# Tuning a minibinder against a NUMOD4 HNH endonuclease

The target is a NUMOD4 motif-containing HNH endonuclease from Staphylococcaceae, possibly one domain of it. The site spans strands and loops that mix lysines and arginines with aromatic and aliphatic side chains.

Target sequence: MGVIHVFNEIWKDIKGYEGLYSISNTGRVKRLARNRIIATGVNKPLKEKEIKTFKGKLGYIHVNLWKNGQIKQHRIHRLIMLAHTNKPEDKNIINHIDGDKSNNTLGNLEWCTARENTIHAYKTGLAKGKKGIENSQGRLTNEEVISMRNLYATGEYTQKEIGEIFGISRRHAGDIVNGKKWTWLKEKELSQ

Starting binder, 91 residues: SDKLFKELSKVYKKVNKLAAKVMKEIKEKGKFNEKDWKKLNKLVDEFFKLVGKIVKDFGPNGPVPKFNMSDEVDDVKLIMKNLREAIKAIQ

Folding the sequences together gives this model.
Amino acid sequence: MGVIHVFNEIWKDIKGYEGLYSISNTGRVKRLARNRIIATGVNKPLKEKEIKTFKGKLGYIHVNLWKNGQIKQHRIHRLIMLAHTNKPEDKNIINHIDGDKSNNTLGNLEWCTARENTIHAYKTGLAKGKKGIENSQGRLTNEEVISMRNLYATGEYTQKEIGEIFGISRRHAGDIVNGKKWTWLKEKELSQ
Amino acid sequence: SDKLFKELSKVYKKVNKLAAKVMKEIKEKGKFNEKDWKKLNKLVDEFFKLVGKIVKDFGPNGPVPKFNMSDEVDDVKLIMKNLREAIKAIQ
Repeated sequence: MGVIHVFNEIWKDIKGYEGLYSISNTGRVKRLARNRIIATGVNKPLKEKEIKTFKGKLGYIHVNLWKNGQIKQHRIHRLIMLAHTNKPEDKNIINHIDGDKSNNTLGNLEWCTARENTIHAYKTGLAKGKKGIENSQGRLTNEEVISMRNLYATGEYTQKEIGEIFGISRRHAGDIVNGKKWTWLKEKELSQ
Repeated sequence: SDKLFKELSKVYKKVNKLAAKVMKEIKEKGKFNEKDWKKLNKLVDEFFKLVGKIVKDFGPNGPVPKFNMSDEVDDVKLIMKNLREAIKAIQ
């Protein structure tokens, strides 16, 4: 098996830093080649160069970028998603699907709501939630939701029967299989 | 932090503005304002002090050579080298 990131690595300019820096779908950052004159009038062209990233206090990966004489720190996962995807209007948080904040490959990142992020954190054990508290997001796993949708797609099971199989109400099962709940699960994950 | 990054940005802009002024005076008049030169050296000292604070706060593994080779840090070093050479040439 070859080096997969080499075969699929795509670079795009960082939003707000066009012509200055680019970021790959694997979390690598580079300074772009450009010509420039420094304050003393000397021509100092820059060659393309990879920029060092670093792990922050909370486990996220960061980079420091300069623009117009200003330095700012950025979280890599946000730069990747803004450069490589279109942000949905109603989703402002980026979730690491496997729960590893240092895994910033594009396939491990998803836009989500604050509610969806909280649910994911409970299910992956990233946050201490109260397991005895019942709510509409229940105790279903991603795998169970996928199974529910696949079973419903066969045409052989009613929403009531799916609810009984998975230990939830008919209404909740209906909401899931009709796409009204668990909307963060991508359509590709439901297909073979 | 945001405070250190904002302070570094302010000092960096002052360094560039004053360095350009001193170099222009040398090129056009063959002399420079010694108060401006002294002020510039103080600003450059402050710039590198702030860089050191940022590296210490956000780089737990000691000195970060790659951070010290950032374009803007290298530019300040080159700016001061250019000015020192220009001043020596008119003395």

All structures and binding outcomes here are predicted, not measured. Each candidate mutates the template, meaning the best design so far. Residues belong to the binder unless identified as the target's.

## Candidate 1: L8A, A20V, K27T, F67W

Problem: In helix 1, Leu8, Ala20 and Lys27 meet target Trp66, Ala39 and Thr40 respectively; loop residue Phe67 grazes target Asn64 and Ile71. Imagine making L8A, A20V, K27T and F67W. How would affinity compare?

Solution: Predicted affinity is far lower. No reliable pose emerges to show why.

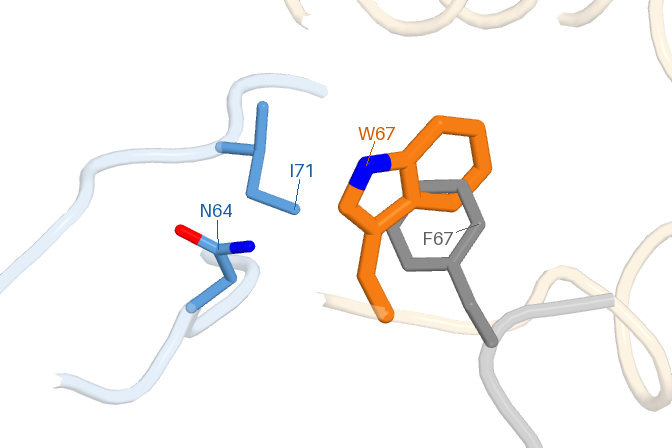
F67W beside target Asn64 and Ile71, with the old side chain gray, the new orange and target residues blue. Dashes in these pictures mark polar contacts in a single prediction; only those that persist from model to model count as bonds in the text.

## Candidate 2: F58Q, K66Q

Problem: Phe58 in helix 2 brushes target Phe54 and Gln73; loop residue Lys66 lies against target Lys52. Could F58Q and K66Q tighten the hold?

Solution: Yes, a tighter hold is predicted, and this becomes the template. Gln58 rests on target Phe54, while Gln66 skims target Phe54 and Asn64. Removing a positive charge beside a target lysine may contribute.

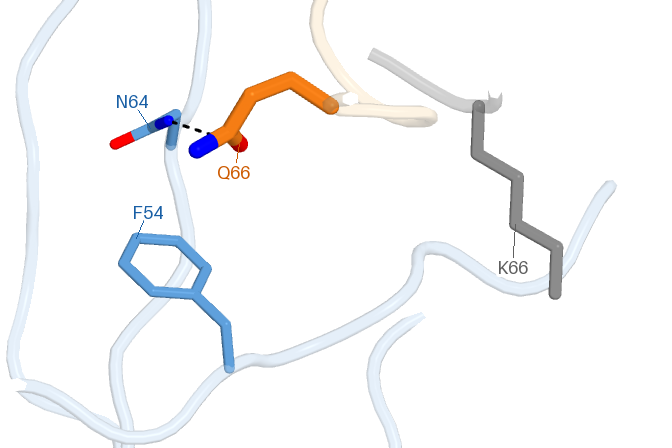
K66Q near target Phe54 and Asn64, with the old binder overlaid on the new pose.

## Candidate 3: K13N, M23Y

Problem: In helix 1, Lys13 touches target Gly69 and Met23 touches target Thr40. Should you expect K13N and M23Y to boost binding?

Solution: No, expect little change; the template stays. Both new side chains hydrogen-bond to their partners' backbones, but Lys27 loses its bond to target Thr40, perhaps offsetting the gain.

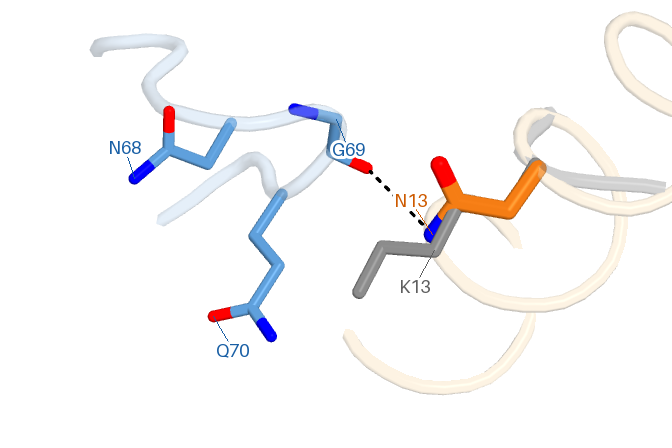
K13N beside target Asn68, Gly69 and Gln70.

## Candidate 4: A20Y, E72D, D74K

Problem: Ala20 touches target Ala39. In helix 3, Glu72 salt-bridges target Arg36 and hydrogen-bonds to target Trp66, while Asp74 grazes target Lys44. Say whether A20Y, E72D and D74K raise binding.

Solution: They don't; predicted binding falls sharply, with no dependable pose. Tyrosine may crowd the interface, or the shorter aspartate may miss its partners.

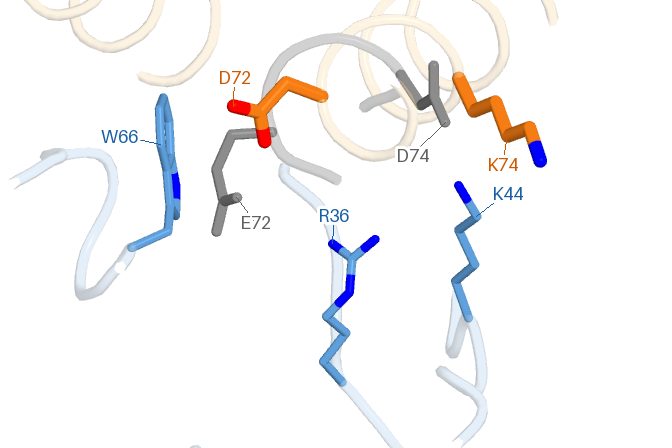
E72D and D74K with target Arg36, Lys44 and Trp66.

## Candidate 5: F5M, P63A, N82D

Problem: Phe5 in helix 1 contacts target Asn64 and Ile71 through Gln73. Loop residue Pro63 has no steady partner, and Asn82 in helix 3 hydrogen-bonds to target Thr40. Does the F5M, P63A, N82D variant bind less well?

Solution: No, it is predicted to bind better and becomes the template. Met5 touches target Ile71, Asp82 keeps the hydrogen bond, and Gln58 gains one to target Asn64. Flexible methionine may leave room for that bond, though no mutation is isolated.

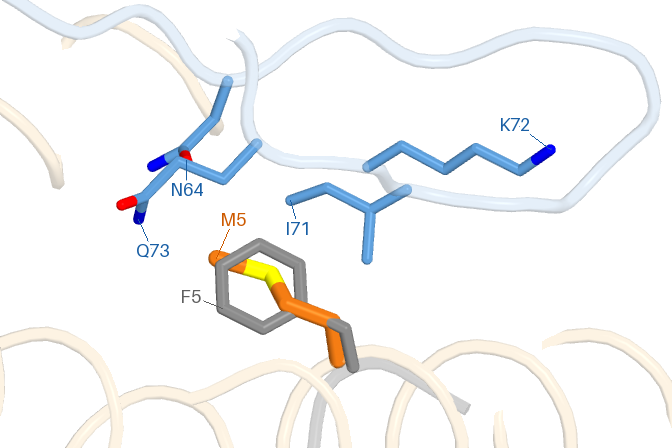
F5M with target Asn64, Ile71, Lys72 and Gln73.

## Candidate 6: L8I, K13N, D75E

Problem: Leu8 contacts target Trp66 and Ile71, and Lys13 target Gly69 and Gln70. Asp75 in helix 3 salt-bridges target Arg36 and Lys44. Imagine making L8I, K13N and D75E. How would affinity compare?

Solution: Computed affinity is lower. Ile8 keeps both partners and Asn13 bonds to the target's Gly69 backbone, but Glu75 bridges only target Arg36. That loss, along with Gln58's hydrogen bond, may outweigh new bonds elsewhere.

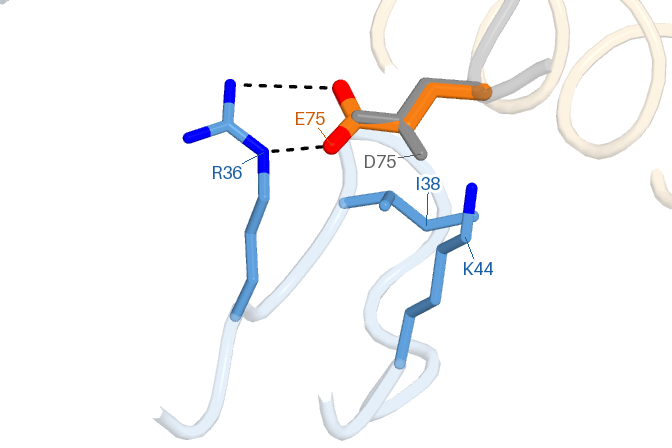
D75E with target Arg36, Ile38 and Lys44.

## Candidate 7: N68Y, E72M

Problem: Loop residue Asn68 has no steady partner; Glu72 lies against target Trp66. Could N68Y and E72M tighten the hold?

Solution: No, the modelled hold is far looser. Tyr68 reaches target Asn64 and Met72 touches target Trp66 and Ile71, yet Leu8 loses target Trp66. The added hydrophobic contacts may displace better ones.

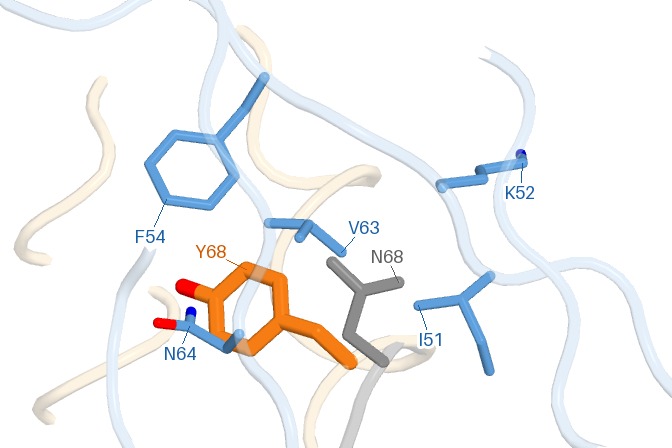
N68Y near target Lys52, Phe54 and Asn64.

## Candidate 8: F67L, L78E

Problem: Phe67 now lacks steady target contact; Leu78 in helix 3 touches target Ile38. Should you expect F67L and L78E to boost binding?

Solution: No, expect about the same binding; neither is kept. Leu67 only brushes target Asn64 and Ile71, and Glu78 still touches target Ile38, so the interface seems little altered.

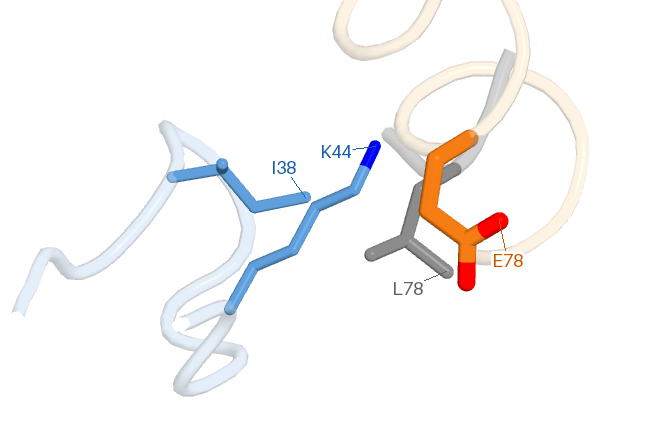
L78E with target Ile38 and Lys44.

## Candidate 9: Y12E, K27M, D82N

Problem: Tyr12 in helix 1 contacts target Trp66 and Gly69. Lys27 grazes target Thr40, to which Asp82 hydrogen-bonds. Say whether Y12E, K27M and D82N raise binding.

Solution: They don't; computed binding drops steeply, leaving no trustworthy pose. Asn82 was compatible with earlier poses, so losing the aromatic ring at 12 is a likelier cause.

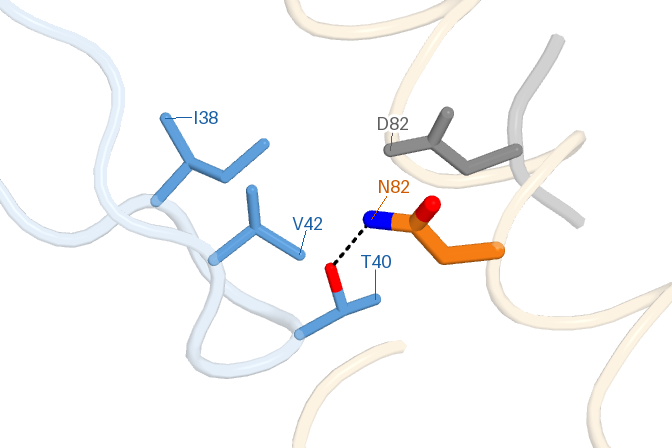
D82N with target Ile38, Thr40 and Val42.

## Candidate 10: L8A, Q58N

Problem: Leu8 contacts target Trp66 and Ile71; Gln58 engages target Phe54 and Asn64. Does the L8A, Q58N variant bind less well?

Solution: Yes, it is predicted to bind less well. Ala8 loses steady contact, and Asn58 merely skims target Phe54, without the hydrogen bond. Both side chains are probably too short.

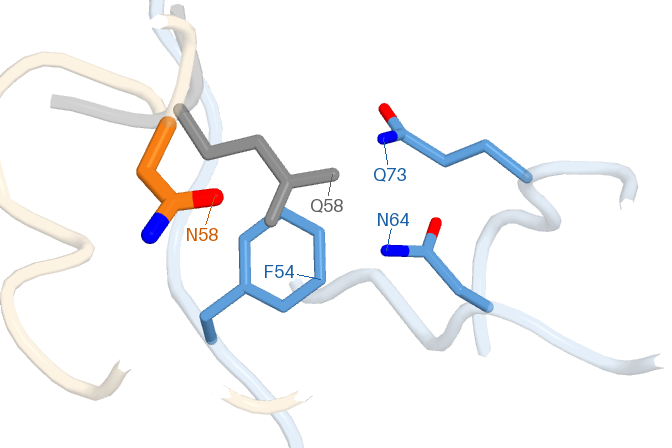
Q58N with target Phe54, Asn64 and Gln73.

## Candidate 11: L8P, Y12H, D57E, N68D

Problem: Leu8 and Tyr12 rest on target Trp66, Asp57 in helix 2 salt-bridges target Lys57, and Asn68 has no steady partner. Imagine making L8P, Y12H, D57E and N68D. How would affinity compare?

Solution: Predicted affinity is much lower. Pro8, His12 and Glu57 make no lasting contact, and Asp68 just grazes target Trp66. Proline may also distort helix 1.

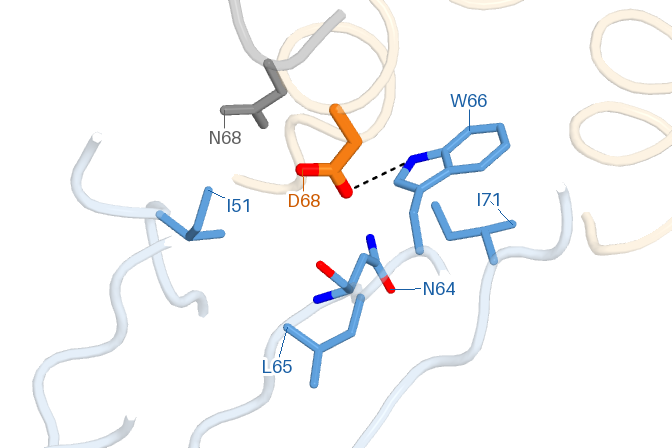
N68D near target Asn64, Trp66 and Ile71, with the old binder overlaid on the new pose.

## Candidate 12: L8Y, I79M

Problem: Leu8 contacts target Trp66 and Ile71; Ile79 in helix 3 contacts target Ala39 and Thr40. Could L8Y and I79M tighten the hold?

Solution: No, expect a much looser hold. Met79 adds target Ile38, but Tyr8 loses target Ile71, and Ser9, Gln58 and Asp71 each lose a contact. The larger ring may seat helix 1 poorly.

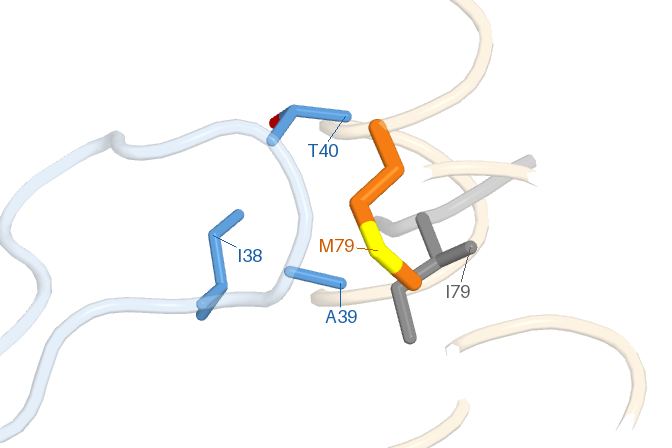
I79M with target Ile38, Ala39 and Thr40.

## Candidate 13: M5F, L8F

Problem: Met5 and Leu8 share target Ile71, and Leu8 also touches target Trp66. Should you expect M5F and L8F to boost binding?

Solution: No, expect a large decline. Phe5 keeps target Ile71 and Phe8 only target Trp66. The pose shifts and Ser9 loses its hydrogen bond to the target's Ile71 backbone, suggesting that two rings are too bulky here.

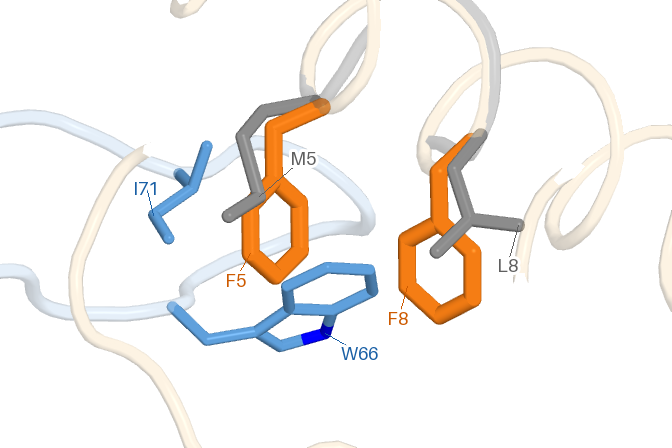
M5F and L8F near target Trp66 and Ile71, with the old binder overlaid on the new pose.

## Candidate 14: D71Y, E72F

Problem: In helix 3, Asp71 salt-bridges target Arg31 and touches target Leu46; Glu72 touches target Trp66. Say whether D71Y and E72F raise binding.

Solution: They don't; modelled binding is far weaker. Tyr71 contacts target Arg36 and Leu46, and Phe72 target Trp66, but the salt bridge disappears and helix 1 loses contacts. Rings seem poor substitutes for acids beside these arginines.

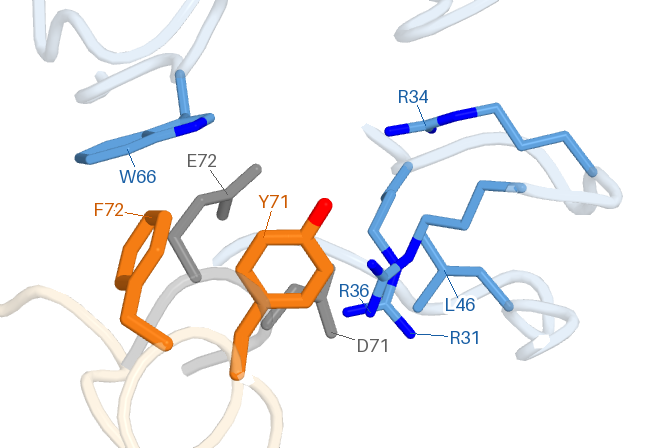
D71Y and E72F with target Arg31, Arg36, Leu46 and Trp66.

## Candidate 15: N16V, Q58L, E72W

Problem: Asn16 in helix 1 touches target Ala39, Gln58 hydrogen-bonds to target Asn64, and Glu72 touches target Trp66. Does the N16V, Q58L, E72W variant bind less well?

Solution: Yes, far less well by prediction, with no credible pose. Leucine's side chain cannot hydrogen-bond and tryptophan may not fit, but the cause is unresolved.

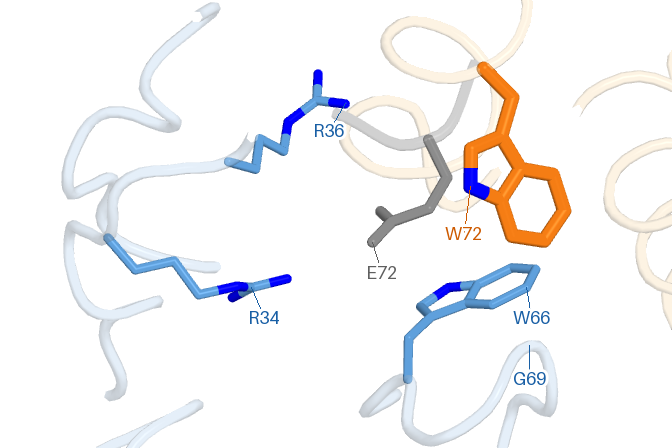
E72W with target Arg34, Arg36, Trp66 and Gly69.

## Candidate 16: K56E, F67L, M69E, L78E

Problem: Lys56 in helix 2 and loop residues Phe67 and Met69 lack steady partners; Leu78 touches target Ile38. Imagine making K56E, F67L, M69E and L78E. How would affinity compare?

Solution: Predicted affinity is higher, and this becomes the template. Glu69 salt-bridges target Lys52, Glu78 bridges target Lys44, and Leu67 settles against target Trp66 and Ile71. F67L and L78E were neutral as a pair, so the gain appears to need M69E, K56E or both. Glu56 makes no steady contact but may improve overall charge complementarity.

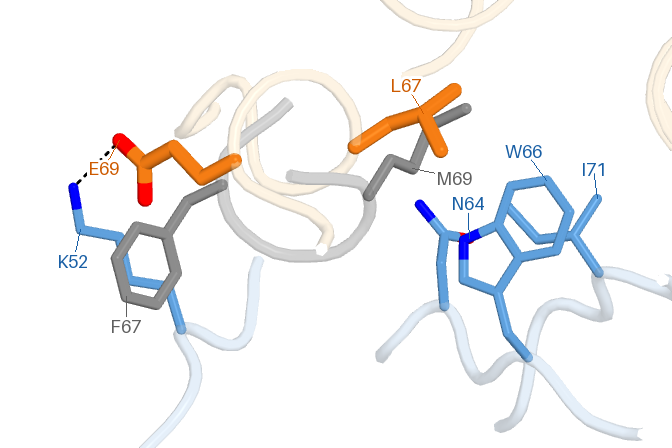
F67L and M69E near target Lys52, Trp66 and Ile71, with the old binder overlaid on the new pose.

## Candidate 17: Y12T, A20L, E72V, D75Y

Problem: Tyr12 and Glu72 touch target Trp66, Ala20 grazes target Ala39, and Asp75 salt-bridges target Arg36. Could Y12T, A20L, E72V and D75Y tighten the hold?

Solution: No, the predicted hold is far looser. Leu20, Val72 and Tyr75 all find target contacts, but Thr12 hardly reaches target Trp66 and Leu8 loses it. Disturbed packing and two fewer acids probably outweigh the gains.

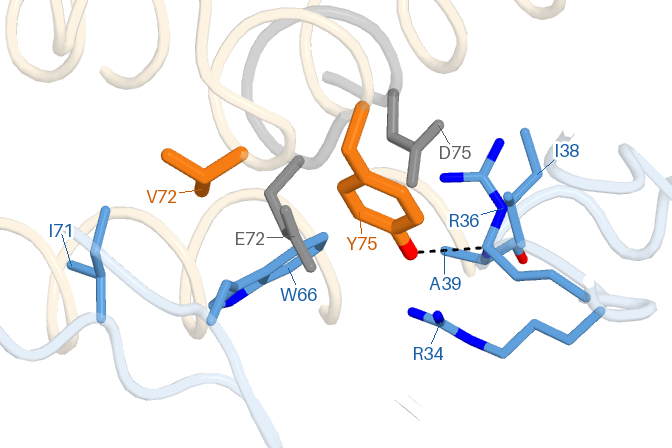
D75Y and E72V with target Arg36, Ile38, Ala39, Trp66 and Ile71.

## The final design and what this target wants

Candidate 16 is the best design, with a confident interface and far better predicted binding than the start. It carries F5M, K56E, F58Q, P63A, K66Q, F67L, M69E, L78E and N82D.

Final sequence: SDKLMKELSKVYKKVNKLAAKVMKEIKEKGKFNEKDWKKLNKLVDEFFKLVGKIVEDQGPNGAVPQLNESDEVDDVKEIMKDLREAIKAIQ

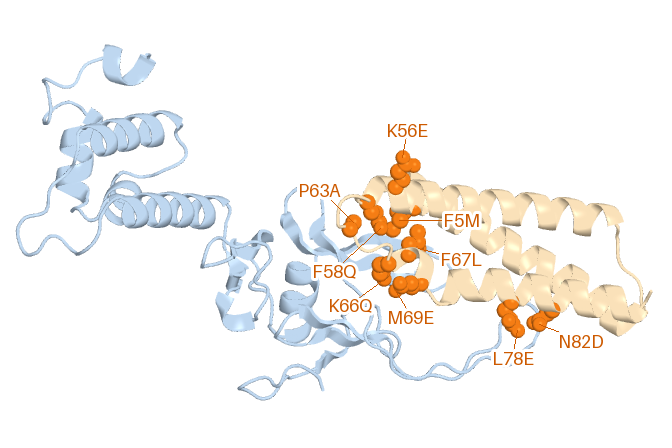
The final complex, with the target pale blue, the binder pale orange and side chains that differ from the start as orange spheres.

The predictions favor moderately sized hydrophobic side chains (Met5, Leu8, Leu67) and aromatic Tyr12 around target Trp66 and Ile71. Polar side chains supply hydrogen bonds: Ser9 to the target's Ile71 backbone, Gln58 and Gln66 to target Asn64, and Asp82 to target Thr40.

They also favor acids facing the target's positive charges. Asp57, Glu69, Asp71, Asp75 and Glu78 pair with target Lys57, Lys52, Arg31, Arg36 and Lys44 respectively.

Avoid trading helix 3's acids for hydrophobic bulk, or replacing Leu8, Tyr12 or Glu72. Every candidate that does so has weaker predicted binding, although each also carries other mutations.